# Mutations in a minibinder against a MarR family regulator

An arginine projects from a helix of the target, a MarR family winged helix-turn-helix transcriptional regulator from Micrococcales, and meets two helices of an 87-residue minibinder. All structures and binding outcomes described here are computed, not measured.

Target sequence: MKTDCYSTTIRSATRKVTGMYDAALKPAGITIAQLALLRRLSDETALSVEDLAKSAELERSTAARNVRLLEKQGLVSIGKSDSDRRAVTILLTTHGVETRHRSEPLWEQAQRDFEAKVGVDAANALRSLLQAV

Starting binder: GYLRRMHYYFRRVVRALRRGNRRAARRAFRRFAYYFKAYQAELEYPDAELKDLADELRDFARNGDEDGEDFEDYADAADNYISDLLA

Backbone model:
């Protein structure tokens, strides 16, 4: 039978939905995971890798890797704290701000495509159900 | 399947890099790359994060580790990602 446990079903759906959003964001050159990080960062106030990881509910090593990828793309700049040389601080670059801006209409289209696929009422119900977990 | 074999060779590359054996790392990476490509070909949407992970692994295998902290953060994050795919 194709019906599986809830955990397995959600993992499979996550991979498919992530793929759909990543495809939609391709013209901006970023993934949905990267957009999520760009949305938590600022070009005015630096954030530590540890605080970013906490905010995004990521393991520190995962946040650190993603930050390095973003830095290689020129989307963030990486500095060190004067008070703690091991602390890495992160700031959006001008390119990072522009990329986040360009990604917004692409992300909005992905939202509409998801709603068209499952139905708007079902999508809203799904959001409420997943928030209860 | 392809994902399990990809994970096996990912770990072989990491182990070789930790030992400083660049030749062994490049050999293992060629096997990793084969299974990575086979896995991605099965997906309706190729996994873009896995693609970034594979490109990073290639860079480490070719260039070595300029900063041990960067490599170990990568290795931990990548292993967690692939393990989640297998779960």
């Amino acid at each position: 039978m194709k019906t599986d446990c809830y955990s397995t079903t959600i993992r499979s759906a996550t991979r498919k939905v992530t793929g759909m959003y990543d495809a939609a964001l391709k013209p901006a050159g970023i993934t949905i995971a990267q957009l999520a990080l760009l949305r938590r960062l600022s070009d005015e106030t630096a954030l530590s890798v540890e605080d970013l990881a906490k905010s995004a509910e990521l393991e520190r090593s995962t946040a650190a890797r993603n930050v390095r990828l973003l830095e290689k793309q020129g989307l963030v700049s990486i500095g060190k704290s004067d008070s703690d040389r091991r602390a890495v601080t992160i700031l959006l670059t001008t390119h990072g701000v522009e990329t986040r801006h360009r990604s917004e209409p692409l992300w909005e289209q992905a939202q509409r495509d998801f709603e068209a696929k499952v139905g708007v009422d079902a999508a809203n119900a799904l959001r409420s159900l997943l928030q209860a977990v | 399947g392809y994902l399990r074999r990809m994970h096996y060779y990912f770990r072989r590359v990491v182990r070789a890099l930790r030992r400083g054996n660049r030749r062994a790392a490049r050999r293992a990476f060629r096997r990793f790359a084969y299974y990575f490509k086979a896995y991605q070909a099965e997906l309706e949407y190729p996994d873009a994060e896995l693609k970034d992970l594979a490109d990073e692994l290639r860079d480490f295998a070719r260039n070595g580790d300029e900063d041990g902290e960067d490599f170990e953060d990568y290795a931990d994050a990548a292993d967690n990602y692939i393990s989640d795919l297998l779960a």

That arginine, target R65, contacts E49 and E56 on binder helix 3 and A77 on binder helix 4. Each step mutates the working design, the best binder so far, and is compared with it.

## Step 1: E49→Q, E56→D, A77→M

All three positions face target R65: the glutamates form salt bridges with it, E56 also lies against target L69, and A77 also meets target T62. The predicted effect is strongly negative, and the binder has no reliable placement. Weaker charge pairing and crowding by methionine are both plausible causes.

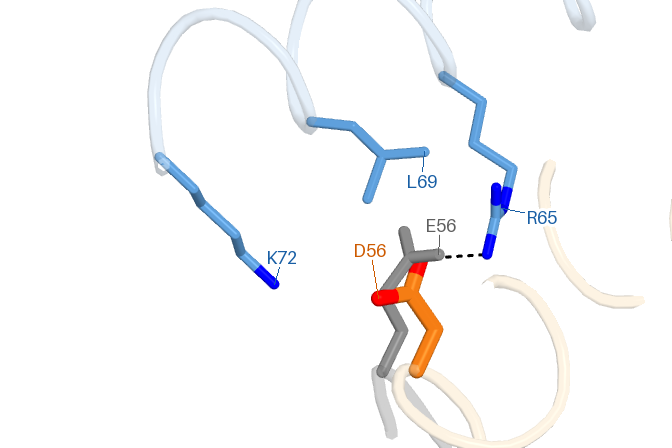
Binder E56→D beside target R65, L69 and K72, with the old side chain gray, the new one orange and target residues blue. Here and below, any dashes link polar atoms that lie close in one sampled model; some don't hold up in repeat predictions, and the text doesn't count them.

## Step 2: E56→Y, D73→H, D76→H

Rings replace three acidic side chains. E56 pairs with target R65, while on helix 4, D73 pairs with target R60 and D76 hydrogen-bonds to target S61. The result is a large negative predicted effect, with no dependable model of the complex. Removing so much negative charge probably suits this arginine-rich surface poorly.

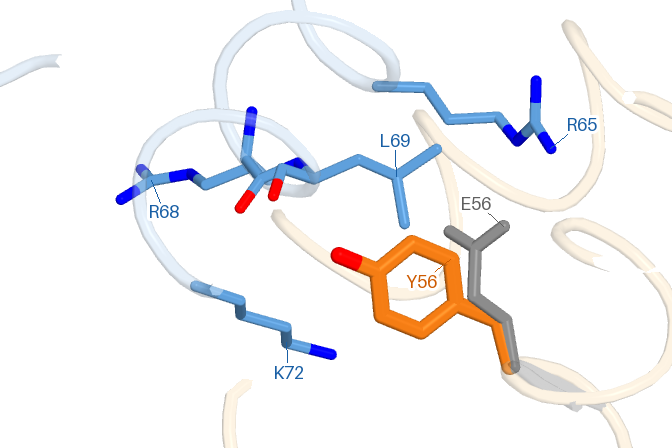
E56→Y, overlaid on the earlier pose, with target R65, R68, L69 and K72.

## Step 3: E49→A, D52→E, E56→W

Along helix 3, E49 and E56 bridge to target R65, and D52 grazes target Q34, R65 and L69. The predicted effect is sharply negative, leaving the binding geometry uncertain. A longer acid at position 52 apparently cannot make up for losing both bridges.

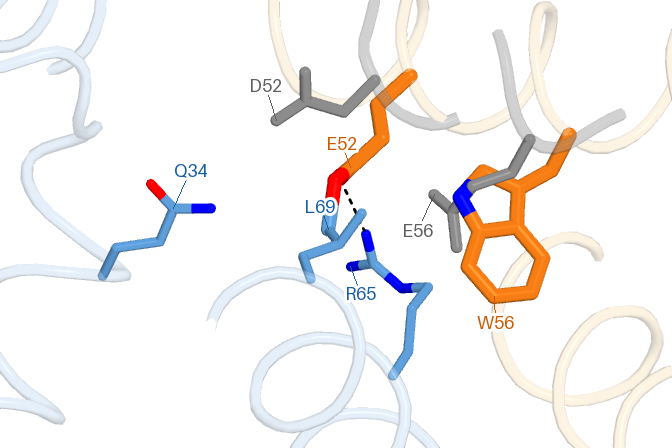
E56→W and D52→E near target Q34, R65 and L69.

## Step 4: E56→R, D84→L

The charge of E56, partner of target R65, is reversed, and D84 on helix 4, lightly touching target R11 and R15, becomes hydrophobic. Together they have a strongly negative predicted effect. No credible complex emerges, possibly because the new arginine repels target R65.

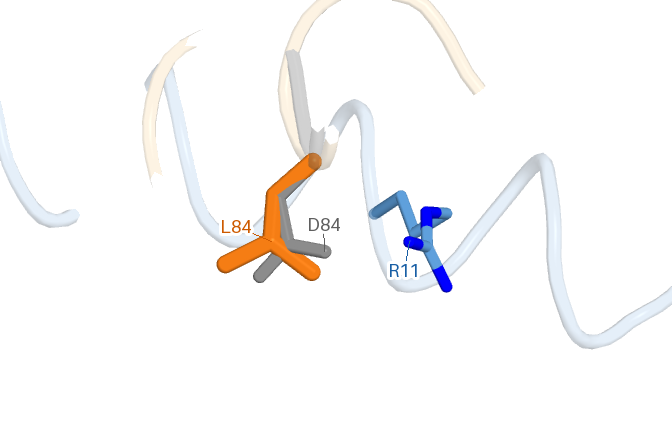
D84→L, overlaid on the earlier pose, with target R11.

## Step 5: K37→R, D52→N, A77→S

K37 on helix 2 has no consistent target contact, D52 skims the surface, and A77 rests against target T62 and R65. The predicted effect is positive, and all three mutations enter the working design.

S77 keeps alanine's packing and adds a hydrogen bond to target T62, while R37 remains uninvolved and N52 marginal. A hydroxyl that adds little bulk is a likely source of the gain, although it is not tested alone.

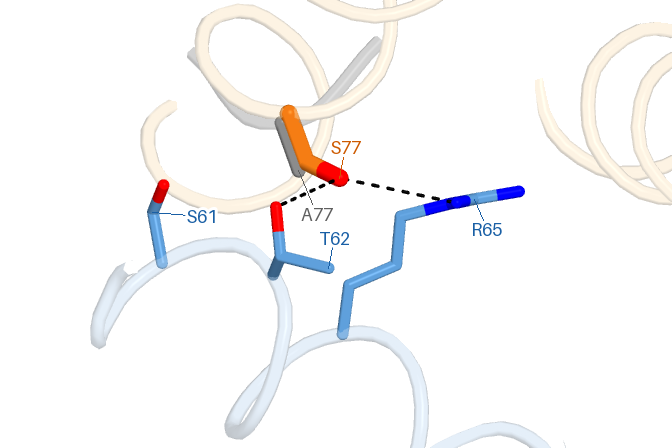
A77→S among target S61, T62 and R65.

## Step 6: E56→D, D70→E

Both mutations keep the charge and alter the length. E56 contacts target R65 and L69, and D70 on helix 4 holds target R68 through packing, a salt bridge and a backbone hydrogen bond. Here the predicted effect is negative.

D56 pairs with target K72 instead, and E70 only brushes target R68. Contacts gained elsewhere, including a bridge from binder D73 to target R60, do not compensate, suggesting that reach matters as well as charge.

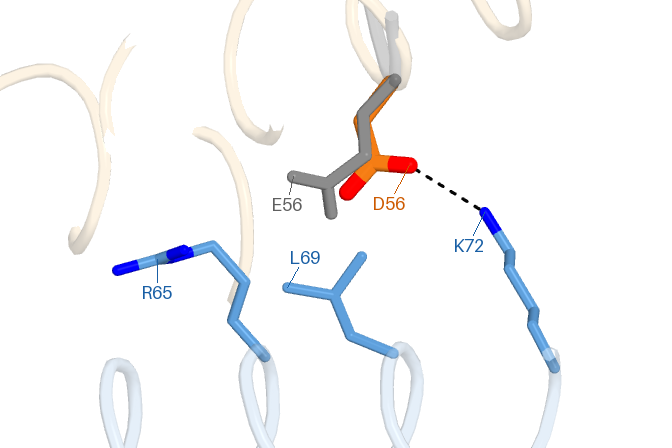
E56→D with target R65, L69 and K72.

## Step 7: Y45→D, Y74→F, S77→E

Loop residue Y45 covers target G19, M20 and A23. On helix 4, Y74 grazes target R65 and R68, and S77 hydrogen-bonds to target T62. The predicted effect is large and negative, with no trustworthy placement. Aspartate probably cannot cover the tyrosine's patch, and glutamate may be too long for position 77.

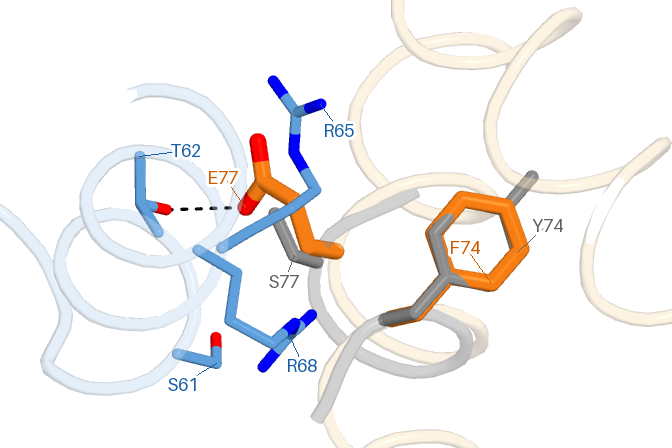
S77→E and Y74→F with target S61, T62, R65 and R68.

## Step 8: M6→I, D65→V, D84→E

Binder M6 in helix 1 and D65 in a loop make no lasting target contact, while D84 has a backbone hydrogen bond to target R15. This combination has a positive predicted effect and is carried forward.

E84 forms a salt bridge with target R11, plausibly thanks to its extra methylene. I6 and V65 stay off the interface, though they could contribute through the binder's fold.

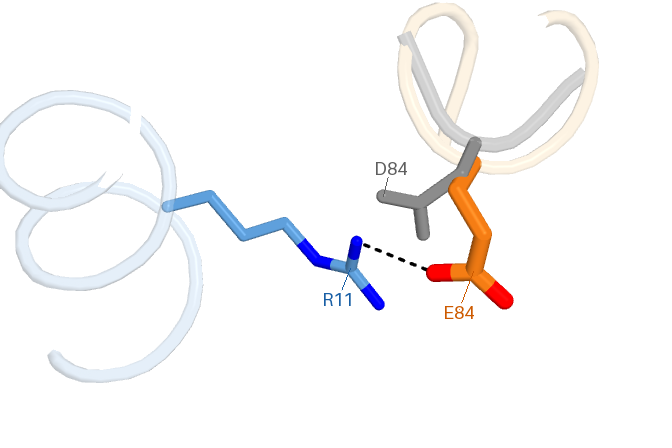
D84→E beside target R11.

## Step 9: A48→L, E49→V, E84→D

On helix 3, A48 sits against target D22, and E49 now only grazes target R65. E84, paired with target R11, reverts to aspartate. A strongly negative predicted effect follows, and the complex is poorly defined. Hydrophobic bulk beside charged target residues and the shorter acid may both contribute.

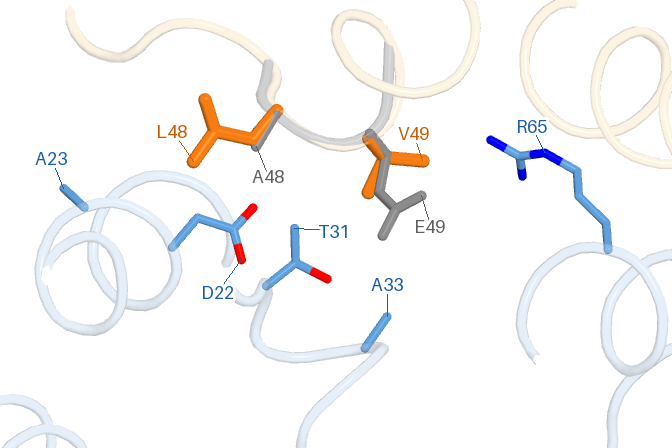
A48→L and E49→V, overlaid on the earlier pose, with target D22, A23, T31, A33 and R65.

## Step 10: E56→F, A75→V

E56 bridges to target R65 and touches target L69, whereas A75 on helix 4 has no regular partner on the target. The predicted effect is markedly negative.

F56 lies against target R65, R68 and L69, and V75 stays out of contact. Some packing appears elsewhere, but D70 loses its packing against target R68, as does D73 against target S61 and A64. Aromatic contact seems a poor substitute for the salt bridge.

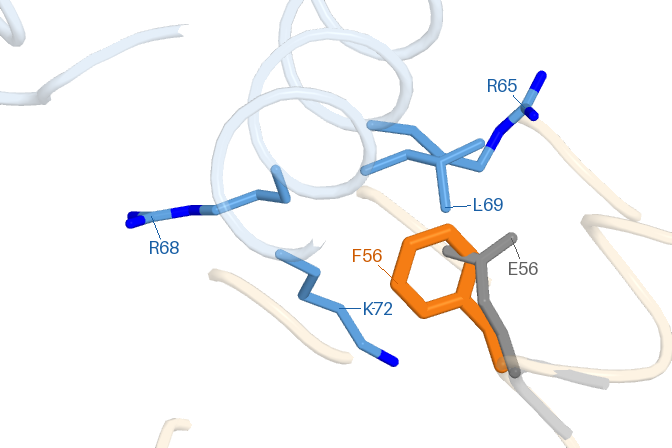
E56→F among target R65, R68, L69 and K72.

## Step 11: E49→L, Y74→M, E84→Q

E49 and Y74 each lightly touch target R65, and E84 pairs with target R11. Replacing them has a large negative predicted effect, and no convincing pose remains. The loss of two negative charges near target arginines may be responsible, though the methionine's role cannot be separated.

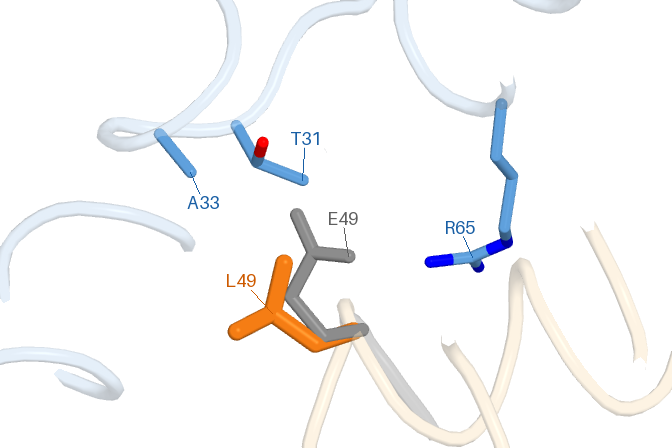
E49→L, overlaid on the earlier pose, with target T31, A33 and R65.

## Step 12: E56→F, Y74→F, L85→Q

E56 pairs with target R65, Y74 skims the same arginine, and L85 on helix 4 leans on target R15. The predicted effect is strongly negative.

F56 meets target R68, L69 and K72, F74 remains peripheral, and Q85 scarcely reaches target R15. Despite some new packing nearby, S77 loses its hydrogen bond to target T62. As in step 10, the position 56 bridge and D70 packing disappear, which points toward the shared phenylalanine.

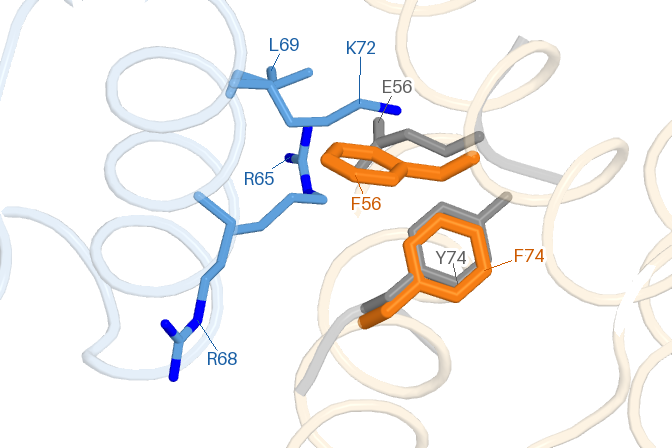
E56→F and Y74→F with target R65, R68, L69 and K72.

## Step 13: Y45→L, E49→Q, D70→K

Y45 lies over target G19, M20 and A23, E49 brushes target R65, and D70 pairs with target R68. The predicted effect is again heavily negative, with the binder's position unresolved. Lysine likely repels target R68, and leucine lacks the broad face of tyrosine.

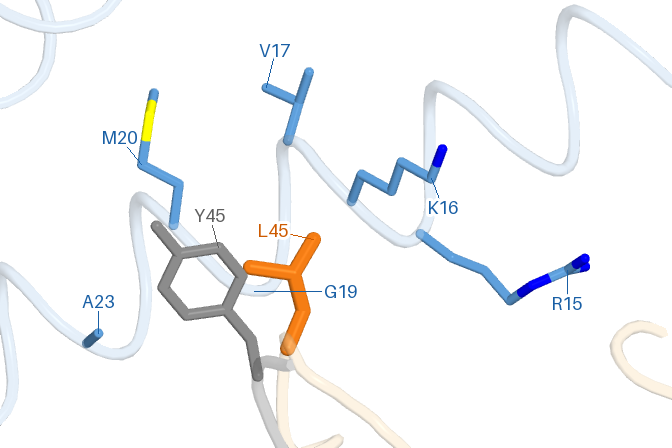
Y45→L, overlaid on the earlier pose, with target R15, K16, V17, G19, M20 and A23.

## Step 14: Y45→H, E49→N

A smaller, more polar ring replaces Y45 on the patch around target M20, and a neutral amide replaces E49 near target R65. The pair has a strongly negative predicted effect and yields no reliable complex. Histidine may cover the patch poorly, or the charge of E49 may matter more than its light contact suggests.

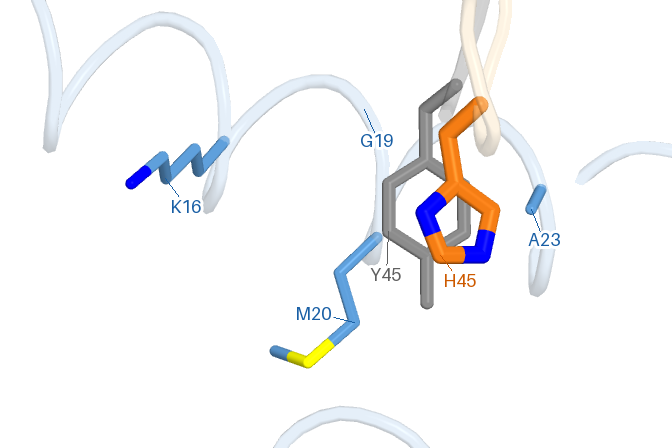
Y45→H with target K16, G19, M20 and A23.

## Step 15: A48→S, E84→R

A48 touches target D22, and E84 bridges to target R11. The predicted effect is negative. S48 preserves the alanine's contact, but R84 pairs with target E59 instead. That switch of partner is the more evident explanation, implying that salt bridges here are not interchangeable.

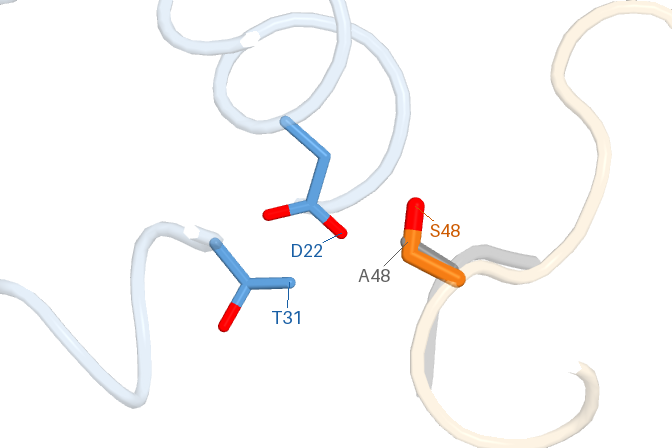
A48→S beside target D22 and T31.

## Step 16: A48→L, D59→N, A87→G

A48 rests on target D22, binder D59 on helix 3 grazes target K72, and the terminal A87 grazes target R11. These mutations give a negative predicted effect.

L48 contacts target D22 and T31, N59 loses its faint contact, and G87 stays marginal. The contacts do not clearly explain the decline. Leucine can fit at position 48, however, so it is unlikely to account for step 9 alone.

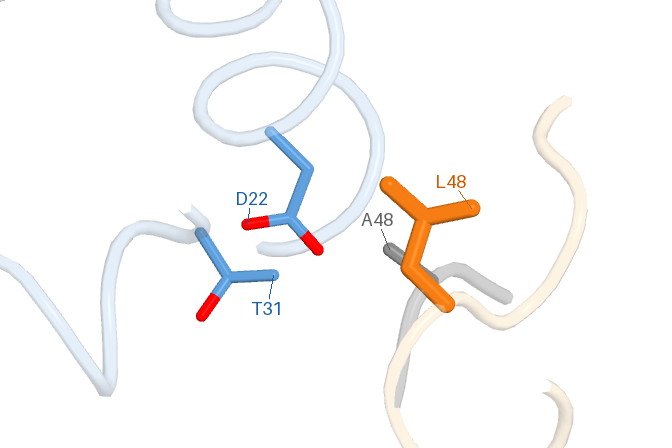
A48→L beside target D22 and T31.

## Step 17: E56→R, S77→E

E56 pairs with target R65, and S77 now hydrogen-bonds to both target T62 and R65. The predicted effect is severely negative, with no well-defined complex. Moving the acid from helix 3 to helix 4 probably crowds a tight spot while leaving like charges opposed at position 56.

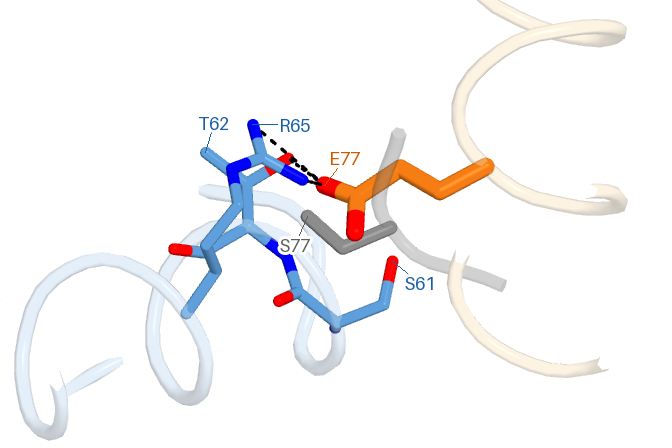
S77→E among target S61, T62 and R65.

## Step 18: N52→L, L53→I

On helix 3, N52 lightly touches target T31, Q34 and R65, and L53 brushes target R65. The predicted effect is positive, and both mutations are kept.

L52 adds a glancing contact with target L69, while I53 remains marginal. Such small differences do not explain the gain, though leucine's greater helix propensity than asparagine may help.

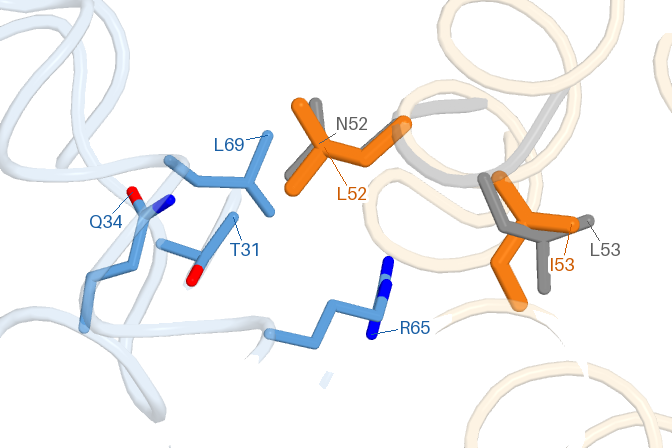
N52→L and L53→I with target T31, Q34, R65 and L69.

## The resulting design

The best design carries M6→I, K37→R, D52→L (by way of asparagine), L53→I, D65→V, A77→S and D84→E. Its predicted binding is far better than that of the starting binder, and its interface is modelled with confidence.

Final binder: GYLRRIHYYFRRVVRALRRGNRRAARRAFRRFAYYFRAYQAELEYPDAELKLIADELRDFARNGVEDGEDFEDYADSADNYISELLA

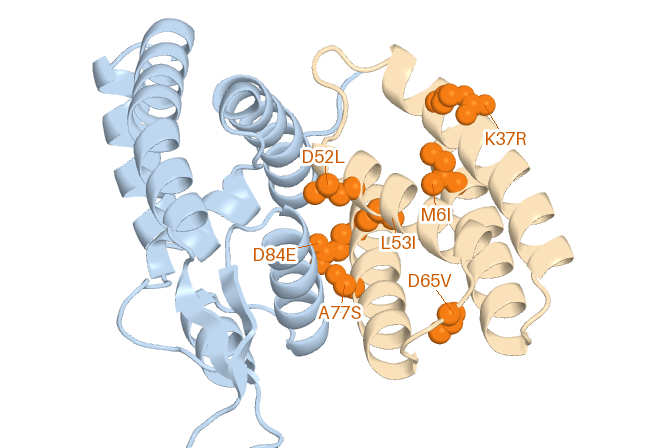
The final complex, with the target pale blue, the binder pale orange and side chains that differ from the start as orange spheres.

## What this target wants from a binder

The predictions favor acids of suitable length opposite the target's arginines: binder E49 and E56 at target R65, and binder D70 at target R68. Every variant replacing one of these fares worse, though always alongside other mutations. Glutamate is also favored at binder position 84, although the final model shows a backbone hydrogen bond to target R15 in place of its bridge to target R11.

Around these charges, the favored binder lays Y45 over target G19, M20 and A23, keeps a small A48 against target D22, and sets a hydrophobic L85 against target R15. Compact polar residues line helix 4, with D73 and D76 at target S61, S77 at target T62 and N80 at target E59. Hydrophobic residues are accepted at the lightly contacting positions 52 and 53.

The predictions disfavor combinations that neutralize or reverse the key acids, put a ring or shorter acid at position 56, shrink Y45, or place a long side chain at position 77.